# Mutations in a minibinder against a type I restriction modification specificity protein

The target was a type I restriction modification DNA specificity domain-containing protein from Mycoplasmatota.

Target sequence: MISIFKPKIKKNTNAWEQEKFANIYQFASEGGTPSTSIKKYYENGTIPFIKVEDTVNKYIENGKYFITENGLINSSAWLAPENSIIFTNGATIGNVAINKIKTATKQGILGIIPKQKYDVEFIYYLLSSKNFQNEVNRKITIGTFAMITLSNLDKIKVNLPNYDIERAKISSLFSHLDSLITLHQRKLSSLKNLKNRLLDKMFCDEKSQFPSIRFKEFTNAWEQWKIGDMFSVGRGYVVPKKNIYSNRQGEYIYPIYSSQTVNDGLLGYYNKYLTTNSITWTTDGANAGTVFYRKGLFYATNVCGILSQKQFEPNIYLALALSRVSHKHVTKVGNPKLMNNAMANIDLQITSDIKEQSKISSLFYHLDSLITLHQRG

Starting binder sequence: MTLEEFIKLFKNATEEEKQRLLEFFSELKKRGIKFDSPEDLVDALAANGGKIDSEGFILFLNVWAKS

All structures and outcomes below were computed by prediction, and none was measured in an assay.

## Helix 4 and the preceding loop

Predicted binding with the binder mutations L61Y and W64N worsened greatly. In helix 4, L61 had rested against target L194, and W64 against target K187, S190 and L191. The mutant could not be placed reliably, perhaps because more polar side chains suited this partly hydrophobic surface poorly.

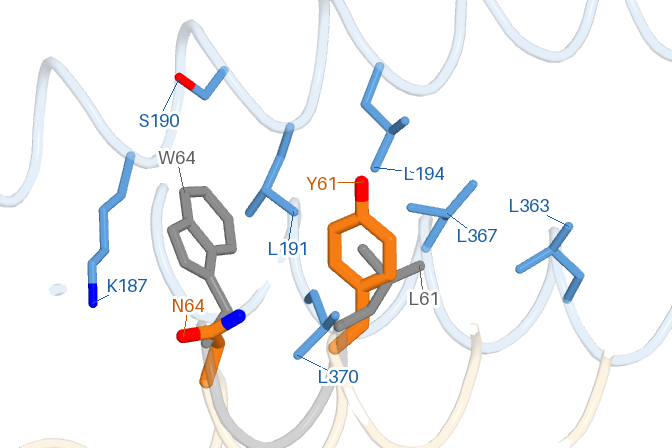
L61Y and W64N overlaid on the earlier pose near target K187, L191 and L194, with old side chains gray, new ones orange and target residues blue. Only one of the repeated predictions is pictured each time, with dashes for its possible hydrogen bonds; the description keeps to bonds found in a majority of the models.

The loop mutations K51Q and D53E left the binder's modelled grip about the same. Glutamine kept the lysine's contact with target K216, and the longer glutamate reached that residue more fully than aspartate had. A few contacts faded elsewhere, and the starting sequence remained the running best.

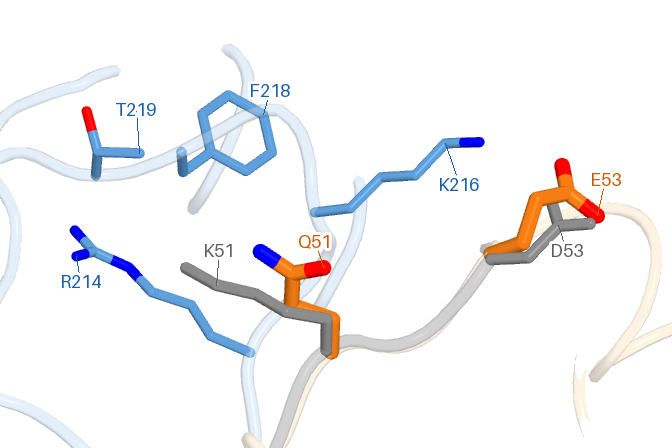
K51Q and D53E beside target R214, K216 and F218.

Against the running best, I58V and A65L in helix 4 were predicted to make a poorer binder. V58 settled against target H366, which isoleucine had only grazed. L65 kept alanine's contact with target L370 and added K187 and L191, but lost the backbone hydrogen bond to H374, while binder W64 lost target L191. Broader contact at position 65 was evidently not enough.

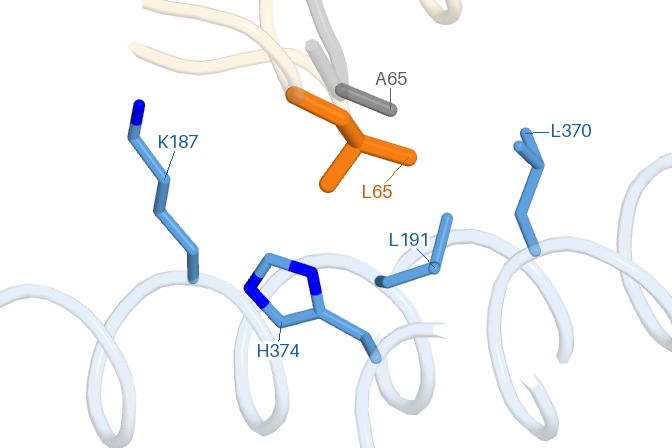
A65L among target K187, L191, L370 and H374.

## Helix 3 and the aromatic residues of helix 4

With E39Q, L45S and F57Q, predicted binding fell sharply, and no dependable complex emerged. In helix 3, E39 had lain along target S190, N193, L194 and R197, while L45 skimmed target I213. F57 had contacted target L198 and L363, a leucine pair that glutamine would plausibly complement less well.

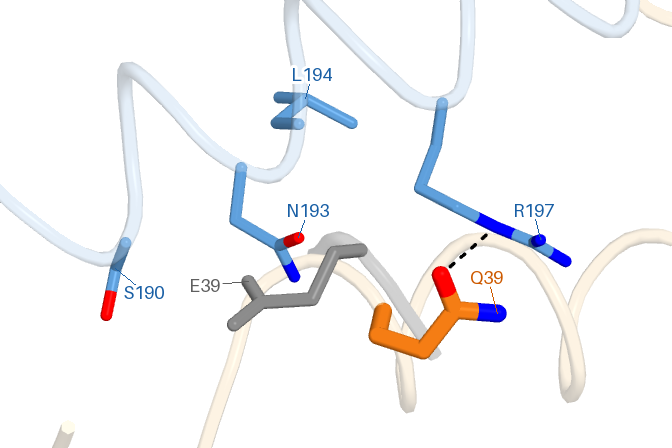
E39Q near target S190, N193, L194 and R197.

In the next design, K51E, F57H and W64N made the binder far less sticky in the model. Its placement was uncertain, so the new contacts could not be read. Reversing the charge beside target K216 might seem attractive, but both large aromatic contacts of helix 4 had also been given to smaller, more polar residues.

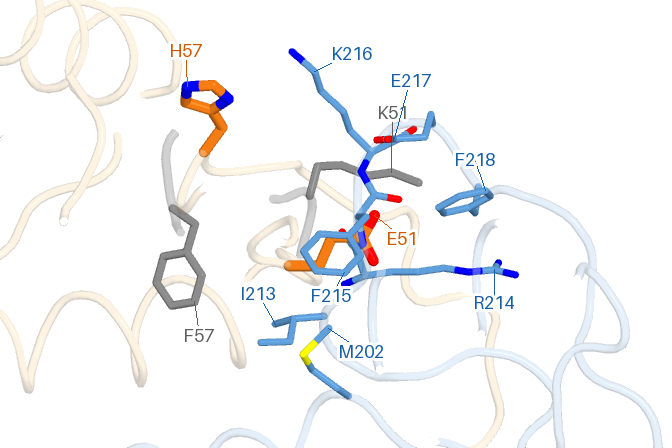
K51E and F57H overlaid on the earlier pose near target I213, F215 and K216.

D43R, L45F and I58V were predicted to leave a much poorer binder, again without a trustworthy pose. D43 had formed a salt bridge with target R197, which arginine would be expected to repel. The other mutations altered marginal contacts with target I213, L363 and H366, and may also have contributed.

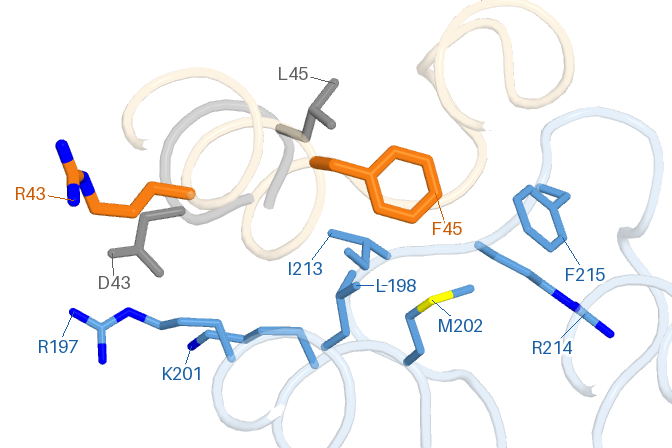
D43R and L45F overlaid on the earlier pose near target R197, K201 and I213.

Computed binding with E39I, F57Q and W64F deteriorated severely, and the binder's position was unresolved. Position 64 stayed aromatic, but the acid near target R197 and the ring against target L198 and L363 were both removed. The starting sequence was still the running best.

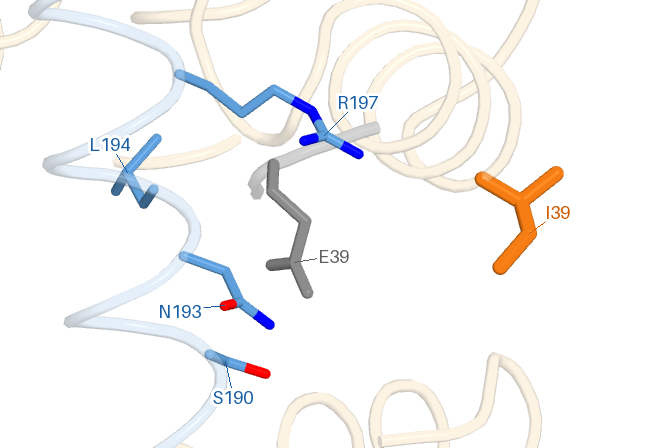
E39I overlaid on the earlier pose near target S190, L194 and R197.

## The middle of helix 4 and outlying positions

L9K, E27D and L61I rendered the binder stickier in the prediction, and this design became the running best. Positions 9 and 27, in helices 1 and 2, made no consistent target contact before or after. I61 kept target L194 and also reached L367, suggesting that its branched shape suited these leucines, although its effect was not isolated. Binder P38 lost target L194, and binder E39 lost target N193.

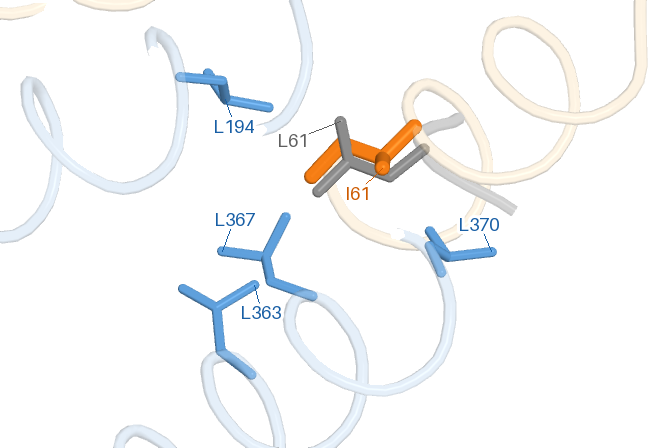
L61I among target L194, L363, L367 and L370.

G56Q and L59A were predicted to make a better binder still, and both were carried forward. Neither helix 4 position engaged the target persistently in either form. Elsewhere, binder L45 closed on target I213 and binder D53 gained a salt bridge with target K216. The effect was presumably indirect, perhaps because glutamine favors a helix more than glycine does.

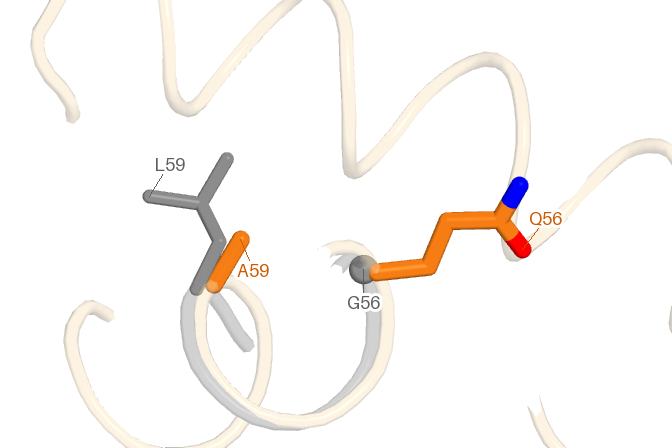
G56Q and L59A, with no target residue close enough to be drawn.

## Position 46 and the target's 212–216 loop

Predicted binding with A46I, D53Q and S54W dropped steeply. I46 met the same target residues as alanine, K201 and I213, while binder V42 lost target K201. Neutral Q53 gave up the salt bridge to target K216. W54 extended serine's contact with target F215 to K359, S362 and L363, but the added bulk brought no net benefit.

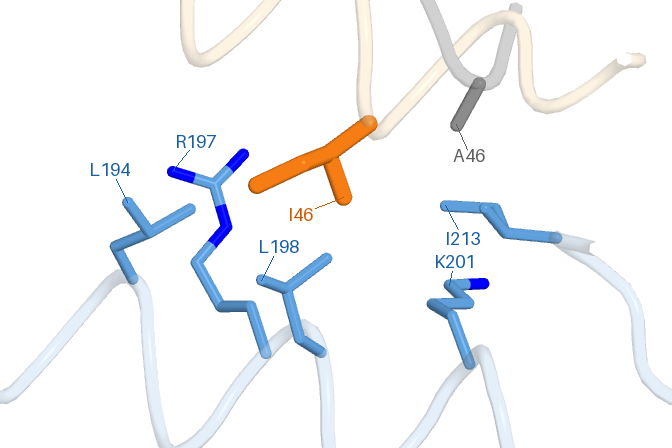
A46I near target K201 and I213, with the old binder laid onto the new pose.

E39N, A46M and I58Q greatly loosened the modelled hold on the target. N39 lost glutamate's hydrogen bond to target S190, and Q58 remained peripheral to target H366. M46 additionally reached target S212, but binder V42 lost target K201 and I213, and binder I61 lost target L194. A larger residue at position 46 may have kept its neighbors from seating.

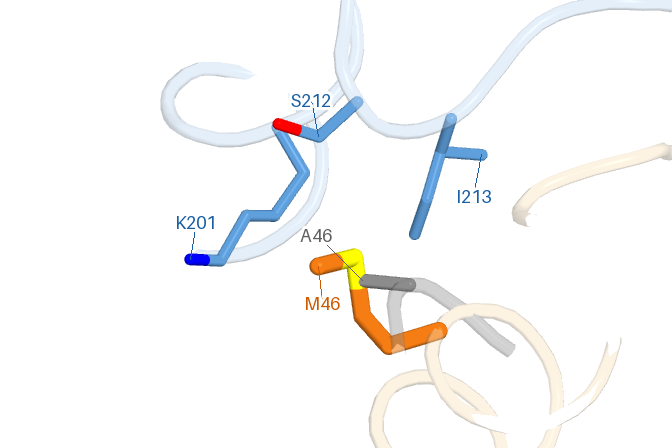
A46M beside target K201, S212 and I213.

Relative to the running best, A46E and G50S gave a far poorer predicted binder. This was despite E46 gaining a salt bridge with target K201 and a hydrogen bond to target S212, and S50 preserving the backbone hydrogen bond to target R214. Binder L45 lost target I213, which was consistent with crowding, but the contacts did not fully explain the decline.

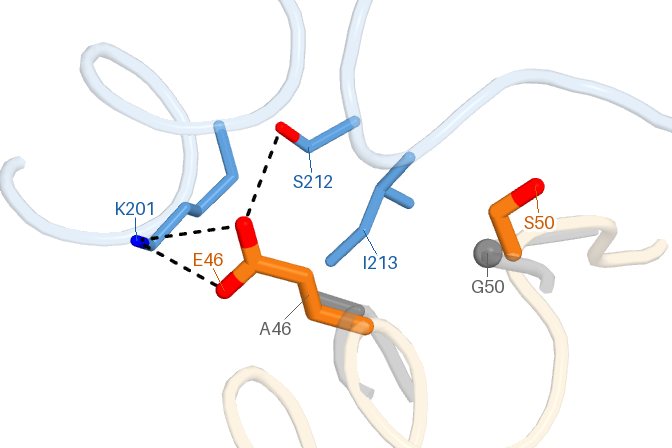
A46E and G50S near target K201, S212 and I213.

## The ends of helix 4 and their surroundings

Predicted binding with K51Y, S54K and A65L improved, and all three entered the running best. Y51 lay against target K216 without lysine's like charge, and binder D27 replaced D53 as that residue's salt-bridge partner. K54 kept target F215, reached K359 and hydrogen-bonded to S362. L65 exchanged target L370 for S190 and L191 while retaining the backbone hydrogen bond to H374. That bond had been lost when A65L accompanied I58V, so the leucine's value may have depended on context.

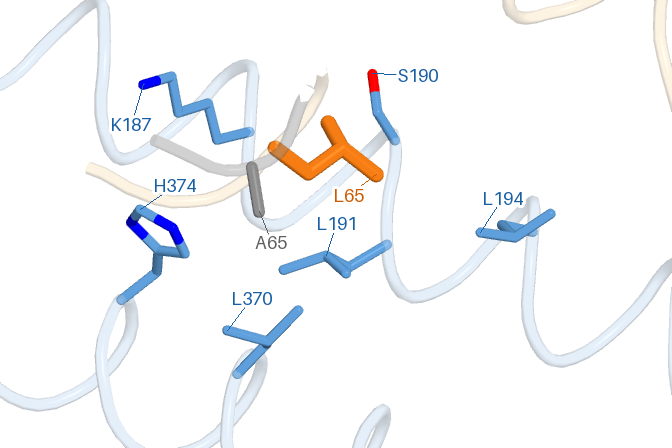
A65L among target S190, L191, L370 and H374.

E39A and K54D left the binder much less sticky in the model. Position 39 was marginal before and after. D54 formed a salt bridge with target K359 but lost lysine's hydrogen bond to S362. Binder D27 also lost its salt bridge to target K216, and binder L65 its bond to target H374, so the new charge pair came with losses across the interface.

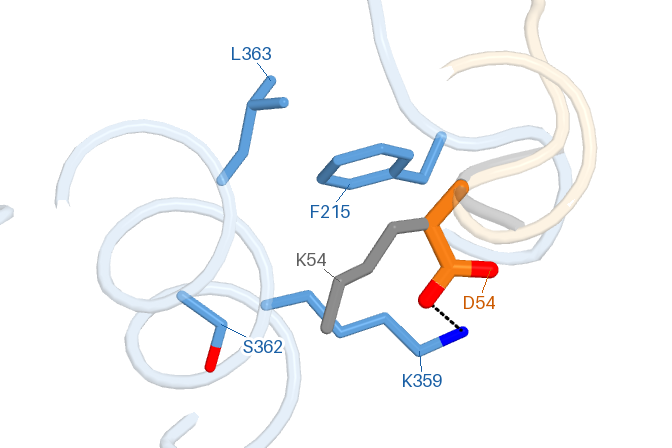
K54D beside target F215, K359 and S362.

G50K, L65I and K66A were predicted to yield a weaker binder than the running best. K50 kept the backbone bond to target R214, and position 66 stayed at the fringe. I65 still touched target L191 but left S190, and its backbone bond shifted from H374 to K187, possibly because a β-branched residue sat differently at the helix end. The salt bridge from binder D27 to target K216 also disappeared.

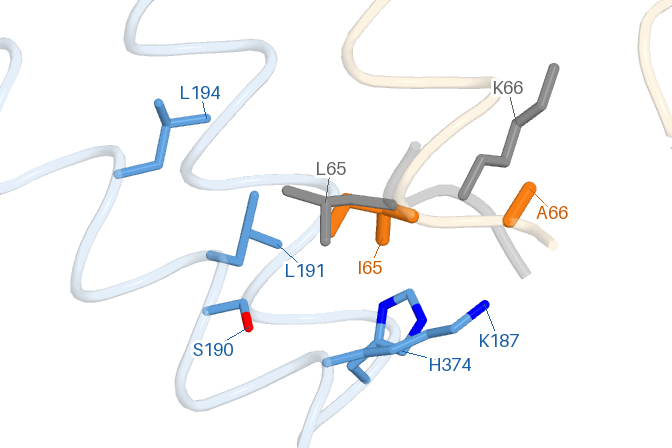
L65I and K66A near target K187, L191 and H374.

With E39Y, N62S and S67R, computed binding worsened greatly. Y39 gained a hydrogen bond to target S190, and R67 a backbone bond to target K187, where each predecessor had made only glancing contact. The shorter S62, however, lost asparagine's hydrogen bond to target H366. Binder I61 left target L367, and binder D27 and I52 lost their polar links to target K216.

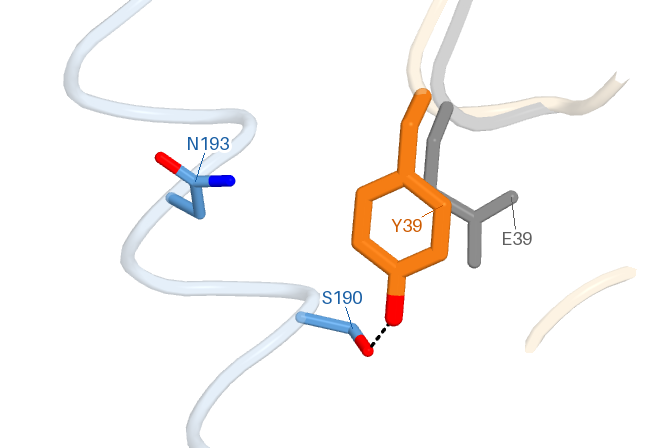
E39Y beside target S190 and N193.

## What the target wants from a binder

The best design overall carried L9K, E27D, K51Y, S54K, G56Q, L59A, L61I and A65L. It was predicted to bind far better than the starting sequence, with a confidently modelled interface.

Final binder sequence: MTLEEFIKKFKNATEEEKQRLLEFFSDLKKRGIKFDSPEDLVDALAANGGYIDKEQFIAFINVWLKS

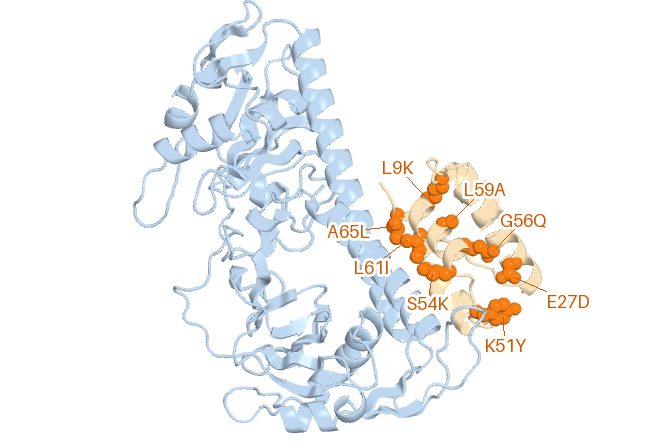
The final complex, with the target pale blue, the binder pale orange and side chains that differ from the start as orange spheres.

Because mutations always came in groups, individual preferences remain inferences. The predictions favored hydrophobic binder residues over the target's leucine-rich helices: V42 against L198, F57 against L198 and L363, I61 against L194 and L367, W64 against L194, and L65 against L191. Along the target's loop, they favored binder L45 and a small A46 at I213, with I52 covering I213 and F215. Binder G50 and I52 supplied backbone hydrogen bonds to target R214 and K216, and binder Y51 lay against the latter.

Around this core, the favored design placed acids at binder positions 43 and 27, opposite target R197 and K216. Binder K54 and N62 hydrogen-bonded to target S362 and H366, and the backbone of binder L65 to target H374.

The predictions argued against polar replacements at binder positions 57 and 64, larger residues at 46, and a positive charge at 43. Every design that replaced binder E39 or G50 also fared worse, although E39's own contacts had become slight. New salt bridges to target K201 or K359 were not enough to improve predicted binding in designs that lost established contacts elsewhere.